A glutamate with two tryptophans close by marks this site on the target, an archaeal polymerase beta nucleotidyltransferase domain-containing protein. The binder is a nanobody.

Target sequence: MNDSNYLNEIKKDLKKLDEFWVVVYGSVLSNYYIPHKSDIDIAIITQKREKTSNILIWENTWGAFSESLDIKIFELLPLSIKIEVIGNYQVIFGNPLEISEYFYHYRAIWKDMVHRIESNRFKNIEEKITLLEQREK

Starting nanobody: QLQLVESGGGLVQAGGSMRLSCAASGSIDSVVMGWHRQAPGKQRELVAAIVDDITFYDDSVKGRFTISRDNTKNTVYLQMNSLKVEDTAVYYCARVEFKGYKLKRYWGQGTQVTVSS

The predicted pose of the binder on its target:
Amino acid sequence: MNDSNYLNEIKKDLKKLDEFWVVVYGSVLSNYYIPHKSDIDIAIITQKREKTSNILIWENTWGAFSESLDIKIFELLPLSIKIEVIGNYQVIFGNPLEISEYFYHYRAIWKDMVHRIESNRFKNIEEKITLLEQREK
Amino acid sequence: QLQLVESGGGLVQAGGSMRLSCAASGSIDSVVMGWHRQAPGKQRELVAAIVDDITFYDDSVKGRFTISRDNTKNTVYLQMNSLKVEDTAVYYCARVEFKGYKLKRYWGQGTQVTVSS
Repeated sequence: MNDSNYLNEIKKDLKKLDEFWVVVYGSVLSNYYIPHKSDIDIAIITQKREKTSNILIWENTWGAFSESLDIKIFELLPLSIKIEVIGNYQVIFGNPLEISEYFYHYRAIWKDMVHRIESNRFKNIEEKITLLEQREK
Repeated sequence: QLQLVESGGGLVQAGGSMRLSCAASGSIDSVVMGWHRQAPGKQRELVAAIVDDITFYDDSVKGRFTISRDNTKNTVYLQMNSLKVEDTAVYYCARVEFKGYKLKRYWGQGTQVTVSS
């Protein structure tokens, strides 16, 4: 699954993003990846709380990269998708320990949310995820 | 329905100046707005973007182009100075919005800028 030549090619393609923390996730890390037919999921980790700043960063990526690269801003993702990223990723740019420490915060939020869902205080997991994502901060 | 209308394009000699306008049908307060351009035979590329007081410029236009906005008129401007033949393109205004959890760009019709040598 993980080919060091493949990661080096991704790093070359993403060089303009080396000022950010950048991870790959999703199917590129799996046995089901189909080269040249599957998009490569990229998450930029900005560490910024302000939504408009993150949207501006995303806008600045337009047209700079191959169409096969699906570029997202981690901080703009719904919590359920953030947890998907955190569960299986490889670092392209940034310190892996610092990224892991940053991700731990979201694991803690997710663990608390799952506990409250299992206590039957909400109708379903989708309702609980929606409510927690709306609270911001 | 969201509408963006560009104006101000035309023919200008190299070294000249031109100002583009993009009138939006709704408020642009706290909305990421951008100018993109597409030269013949090339892919569309970002030129400048703005949200509130924060701006971005592509390296090829830094120091020559200025993006600005007027929220009372829901209008974004691109002041283009020291124009070069390489700046010849159709210029598109873009508005970035969430659709669900995904970001989408909404485009204007474009305005032609032609820089003659």

That glutamate is target Glu59, which shares a largely helical surface with target Ile55, Leu56, Trp58 and Trp62. Residues belong to the binder unless marked as the target's, and numbering is sequential along each chain, without an antibody scheme. All structures and effects here come from computed predictions, and real binding may differ.

## Mutant 1

Ser30 grazes target Thr52, Phe56 rests on target Asn60, and Phe98 covers target Lys51, Ile55 and Leu76. Arg105 lies against target Trp58 and Trp62 and forms a salt bridge with target Glu59. What does S30T/F56S/F98S/R105K do?

The set is predicted to be neutral, so the starting design remains the parent, the best design so far. Ser56 and Ser98 hydrogen-bond to target Asn60 and Lys51, respectively, perhaps offsetting the lost aromatic packing. Lys105 preserves the salt bridge.

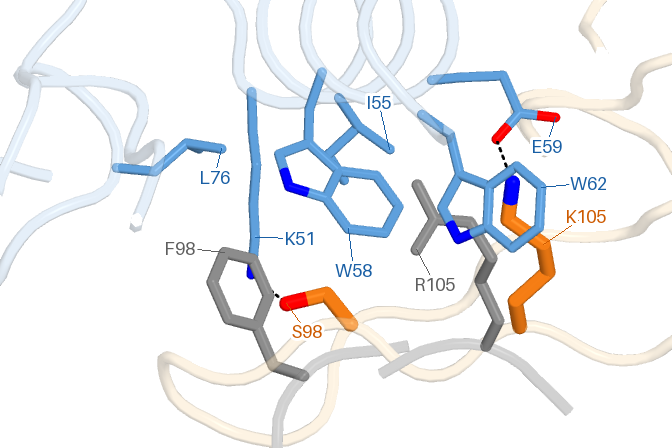
R105K and F98S, with old side chains gray, new ones orange, and target Lys51, Ile55, Trp58, Glu59, Trp62 and Leu76 blue. The close-ups each come from a single predicted structure, whose polar contacts are dashed; the discussion ignores those that don't recur across predictions.

## Mutant 2

S30T/V32I adds a methyl group at two CDR1 positions. Ser30 only brushes target Thr52, while Val32 sits against target Ile55, Leu56 and Glu59. How does the pair fare?

Predicted binding is far weaker, and the parent stays. No reliable pose emerges. Since Thr30 has appeared in a neutral mutant, the shape of Ile32 is the likelier problem.

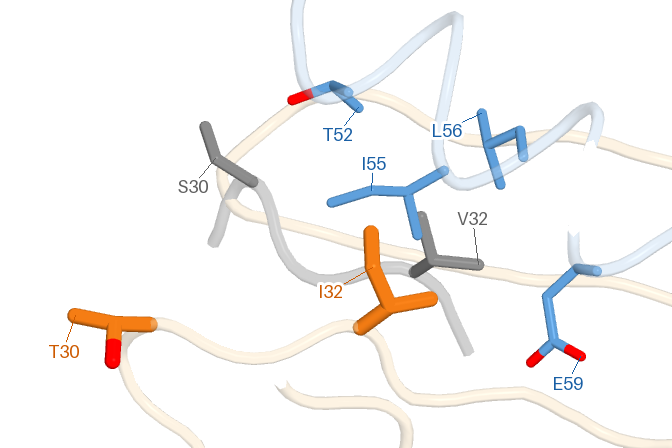
V32I and S30T beside target Thr52, Ile55, Leu56 and Glu59.

## Mutant 3

Val32 meets target Ile55, Leu56 and Glu59, and Val51 in CDR2 meets target Thr52 and Leu56. What follows from enlarging both with V32L/V51I?

This mutant is predicted to bind better and becomes the parent. Leu32 keeps the same partners, while Ile51 contacts target Thr52 and Ile55. Phe56 gains target Leu56 as Ile54 loosens from it, and Val96 loses target Ile55. Together the larger side chains may fit the helix more closely, with leucine's branching suiting position 32 better than isoleucine's.

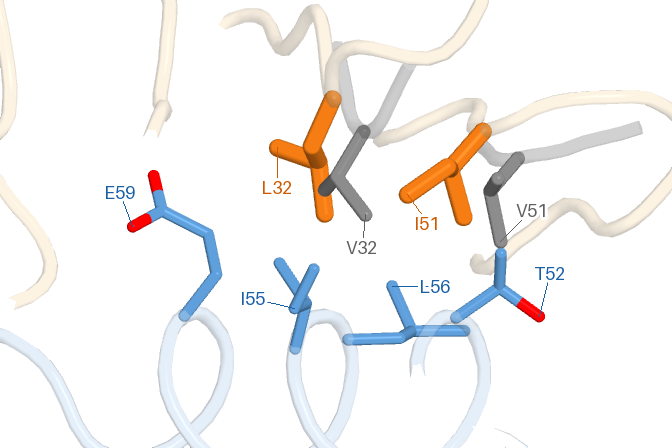
V32L and V51I with target Thr52, Ile55, Leu56 and Glu59.

## Mutant 4

Thr55 has no steady partner, but Phe56 touches target Leu56 and Asn60, Phe98 target Lys51, Ile55 and Leu76, and Arg105 target Trp58, Glu59 and Trp62. What is expected of T55N/F56L/F98L/R105S?

It is strongly disfavored by the calculation and is dropped, with no dependable pose. Serine cannot form the salt bridge to target Glu59, a plausible cause, though the other changes may contribute.

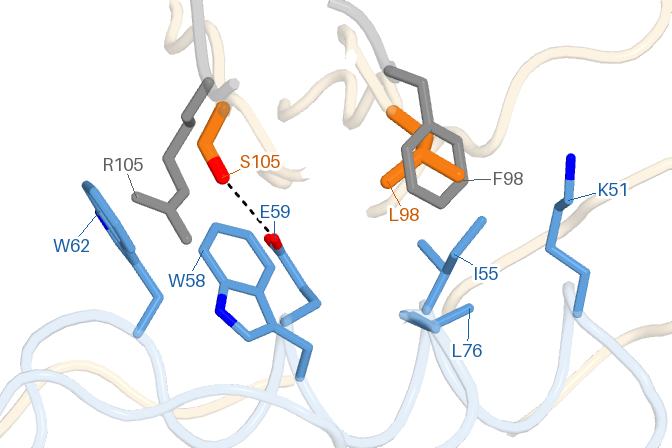
R105S and F98L near target Lys51, Ile55, Trp58, Glu59 and Trp62.

## Mutant 5

Ile54 skims target Thr52 and Leu56, and Val96 in CDR3 presses against target Trp58 and Glu59. How does I54T/V96L compare with the parent?

It underperforms badly in silico and is not kept. The nanobody cannot be placed with confidence. Leu96 may crowd the helix, but a cost from the more polar Thr54 cannot be excluded.

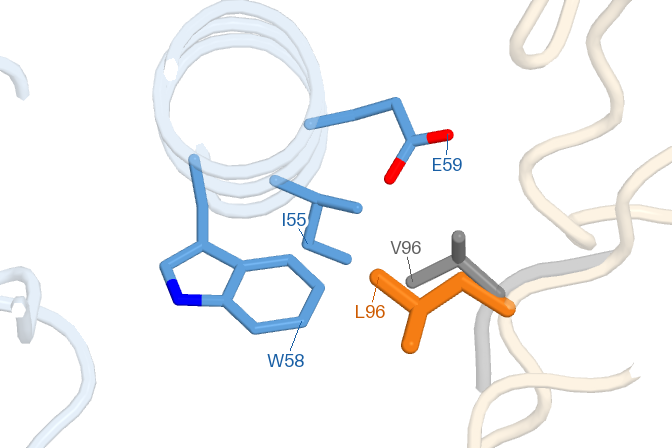
V96L laid onto the parent's pose, with target Ile55, Trp58 and Glu59.

## Mutant 6

What happens with I51D/F98I, given that Ile51 leans on target Thr52 and Ile55, and Phe98 on target Lys51, Ile55 and Leu76?

The pair is predicted to be highly deleterious, leaving the parent in place. Its pose is uncertain, but burying a carboxylate beside the nonpolar target Ile55 would probably be costly.

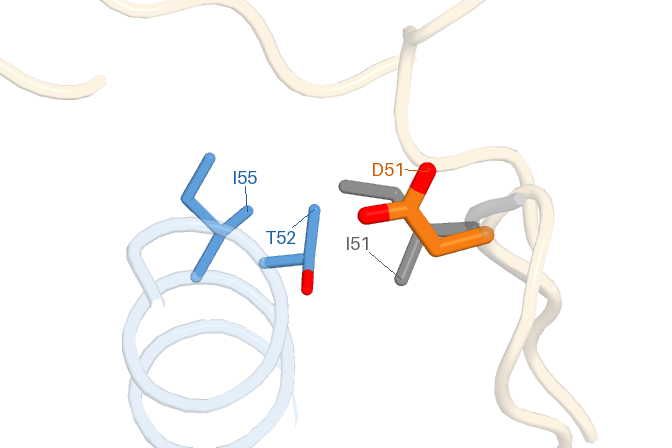
I51D overlaid on the parent's pose beside target Thr52 and Ile55.

## Mutant 7

In CDR2, Ile51 contacts target Thr52 and Ile55, Ile54 grazes target Thr52 and Leu56, and Thr55 lacks a steady contact. Tyr101 in CDR3 rests on target Pro78. What comes of I51V/I54F/T55D/Y101G?

The mutant is predicted to bind much worse and is set aside, without a trustworthy pose. Glycine removes the ring that meets the proline and may loosen CDR3, although the CDR2 changes could matter as much.

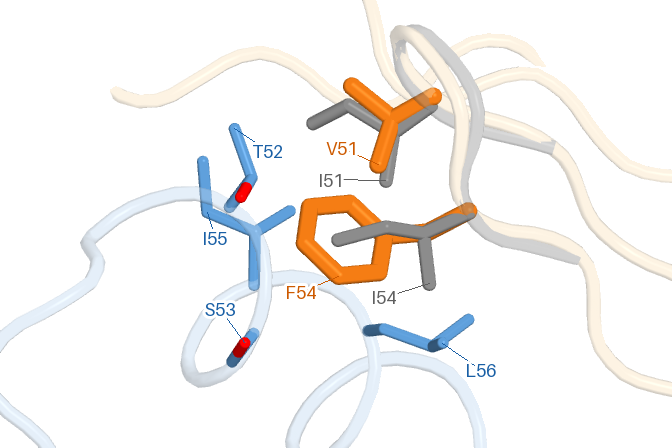
I54F and I51V on the parent's pose, with target Thr52, Ser53, Ile55 and Leu56.

## Mutant 8

Ile54 lightly touches target Thr52 and Leu56, whereas Phe98 sits firmly on target Lys51, Ile55 and Leu76. What does I54L/F98L bring?

Predicted binding is about the same, and the parent is retained. Leu54 settles against target Thr52 and Ser53, while Leu98 scarcely reaches the ring's former partners. A gain and a loss may be cancelling.

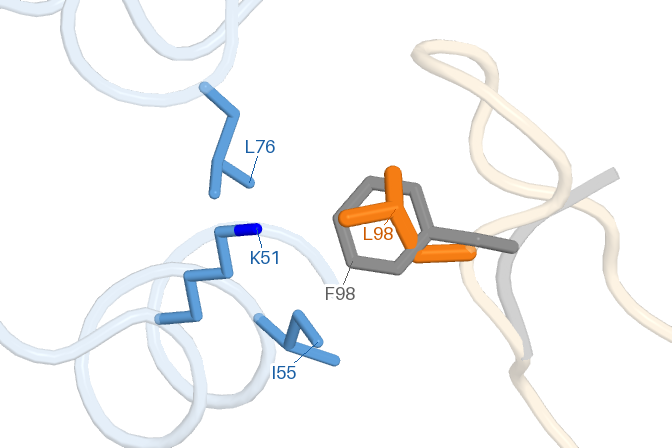
F98L with target Lys51, Ile55 and Leu76.

## Mutant 9

V96Y/F98W enlarges two CDR3 residues: Val96, against target Trp58 and Glu59, and Phe98, against target Lys51, Ile55 and Leu76. How does the calculation respond?

It disfavors the pair heavily, so neither change is kept. No convincing pose is found, possibly because one or both rings exceed the available space.

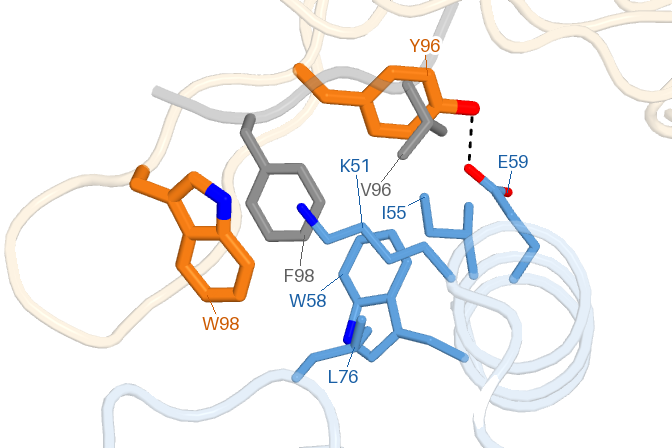
V96Y and F98W among target Lys51, Ile55, Trp58, Glu59 and Leu76.

## Mutant 10

Leu32 contacts target Ile55, Leu56 and Glu59, and Ala49 just reaches target Leu56. Tyr101 meets target Pro78, while Arg105 pairs with target Glu59 beside the tryptophans. Where does L32Y/A49K/Y101I/R105W lead?

It leads to far weaker predicted binding, and the parent stands. The pose is unresolved. Losing the charge at 105 may hurt, as may extra bulk at 32 and 49.

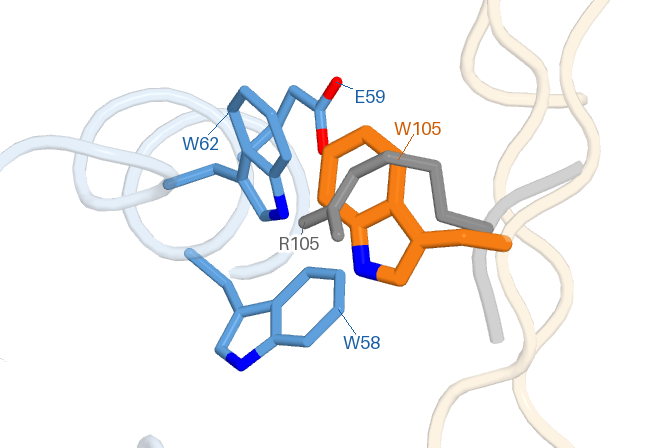
R105W superimposed on the parent's pose, with target Trp58, Glu59 and Trp62.

## Mutant 11

Ile54 makes only glancing contact with target Thr52 and Leu56, as does Ala94 with target Glu59. What is the effect of I54F/A94S?

The mutant underperforms in silico and is discarded. Phe54 now lies against target Thr52 and Leu56, and Ser94 still only grazes target Glu59. However, that glutamate loses its hydrogen bond from His36 and its packing with Arg105, and Phe56 loses target Leu56. These losses probably outweigh the local gain.

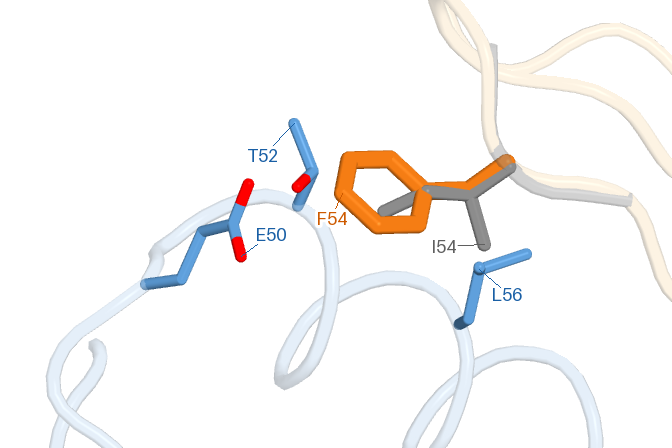
I54F with target Glu50, Thr52 and Leu56, the parent laid onto the mutant's pose.

## Mutant 12

Ile54 brushes target Thr52 and Leu56, Phe56 covers target Leu56 and Asn60, Gly100 has no stable partner, and Arg105 engages target Trp58, Glu59 and Trp62. How does I54L/F56Y/G100D/R105K perform?

Predicted binding is stronger, and all four changes pass into the new parent. Leu54 nestles against target Thr52 and Ser53, Tyr56 keeps the old ring's partners, and Asp100 makes no steady contact. Lys105 retains the salt bridge and target Trp62 but leaves target Trp58. Added packing at 54 with Phe98 intact may help, though no single change can be credited.

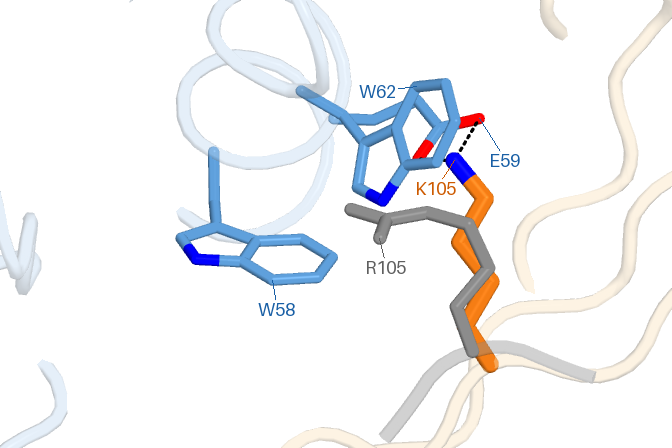
R105K beside target Trp58, Glu59 and Trp62.

## Mutant 13

Leu103 lies on target Trp58, and Lys105 bridges to target Glu59 while touching target Trp62. What should L103W/K105R do?

The calculation strongly disfavors it, so the parent carries on. There is no reliable pose to inspect. Because earlier parents accommodate Arg105, suspicion falls mainly on the bulk of Trp103.

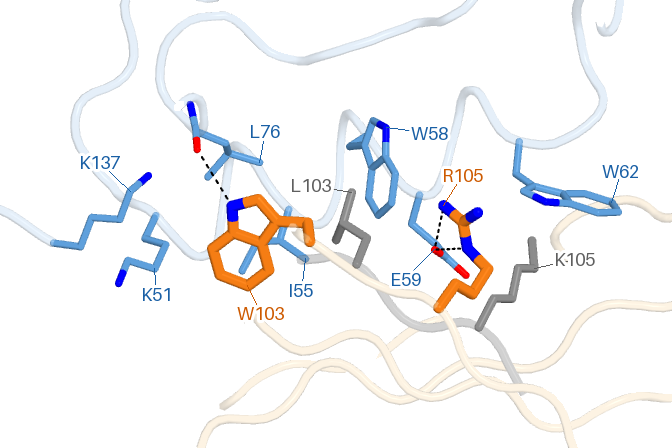
L103W and K105R near target Ile55, Trp58, Glu59, Trp62 and Leu76.

## Mutant 14

Thr55 now skims target Leu56, and Lys102 in CDR3 has no lasting contact. What results from making both hydrophobic with T55I/K102I?

The pair is predicted to be beneficial and is carried forward. Neither isoleucine touches the target steadily, so their contacts do not explain the result. Leu103 gains target Leu76, which may reflect a shift in CDR3.

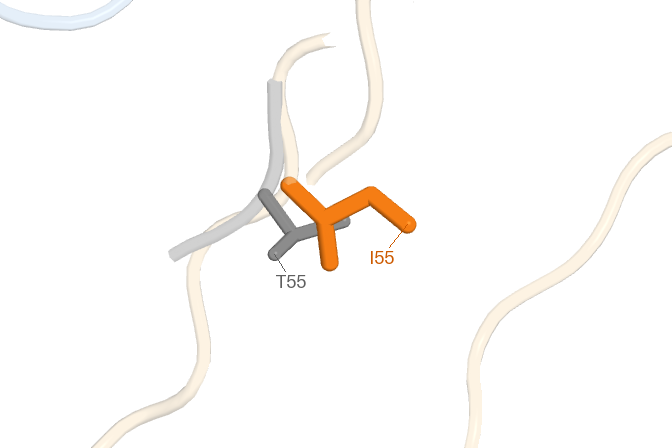
T55I, with no target residue near enough to draw.

## Mutant 15

Leu54 sits against target Thr52 and Ser53, and Tyr101 against target Leu77 and Pro78 in a loop. How does L54Y/Y101A fare?

It is predicted to bind worse, and the parent is kept. Tyr54 hydrogen-bonds to target Glu50 and touches target Thr52 but loses target Ser53, while Ala101 holds only target Pro78. The new bond apparently fails to repay the lost packing.

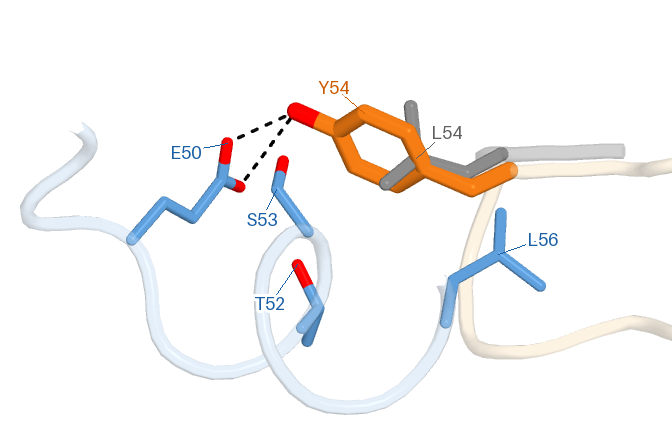
L54Y with target Glu50, Thr52, Ser53 and Leu56.

## What the predictions favor

The best design is mutant 14, carrying V32L/V51I/I54L/T55I/F56Y/G100D/K102I/R105K. Its predicted binding is far stronger than the starting nanobody's, though the modelled interface is only moderately confident.

Final nanobody: QLQLVESGGGLVQAGGSMRLSCAASGSIDSVLMGWHRQAPGKQRELVAAIIDDLIYYDDSVKGRFTISRDNTKNTVYLQMNSLKVEDTAVYYCARVEFKDYILKKYWGQGTQVTVSS

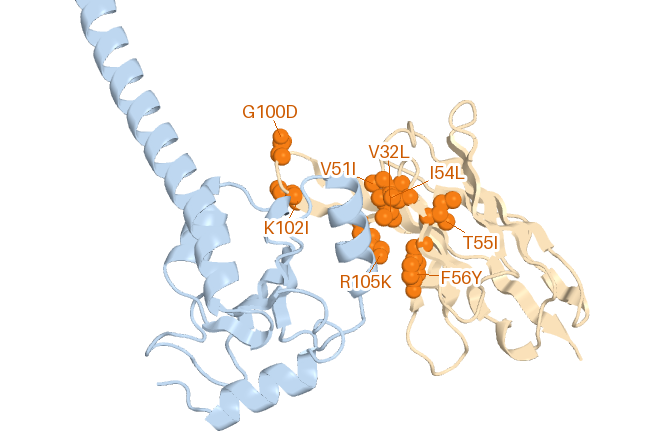
The final complex, with the target pale blue, the binder pale orange and side chains that differ from the start as orange spheres.

The predictions favor polar partners for target Glu59 within a largely hydrophobic interface. Lysine or arginine at 105 supplies a salt bridge, and framework His36 a hydrogen bond. Framework Arg44, Leu46 and Trp107, never varied, add packing around target Glu59, Asn60 and Trp62.

Along the target helix, the favored designs use modest aliphatic side chains: Leu32, Ile51, Leu54, Val96 and Leu103. Aromatic rings at 56, 98 and 101 extend the contact to target Asn60, Leu76 and Pro78, although neutral mutants suggest that smaller residues can serve at 56 and 98.

The cautions are inferences, since every mutant combines changes. The predictions favor avoiding aromatic bulk at 32, 54, 96 and 103, isoleucine at 32, leucine at 96, a negative charge at 51, removal of the ring at 101, and loss of the positive charge at 105.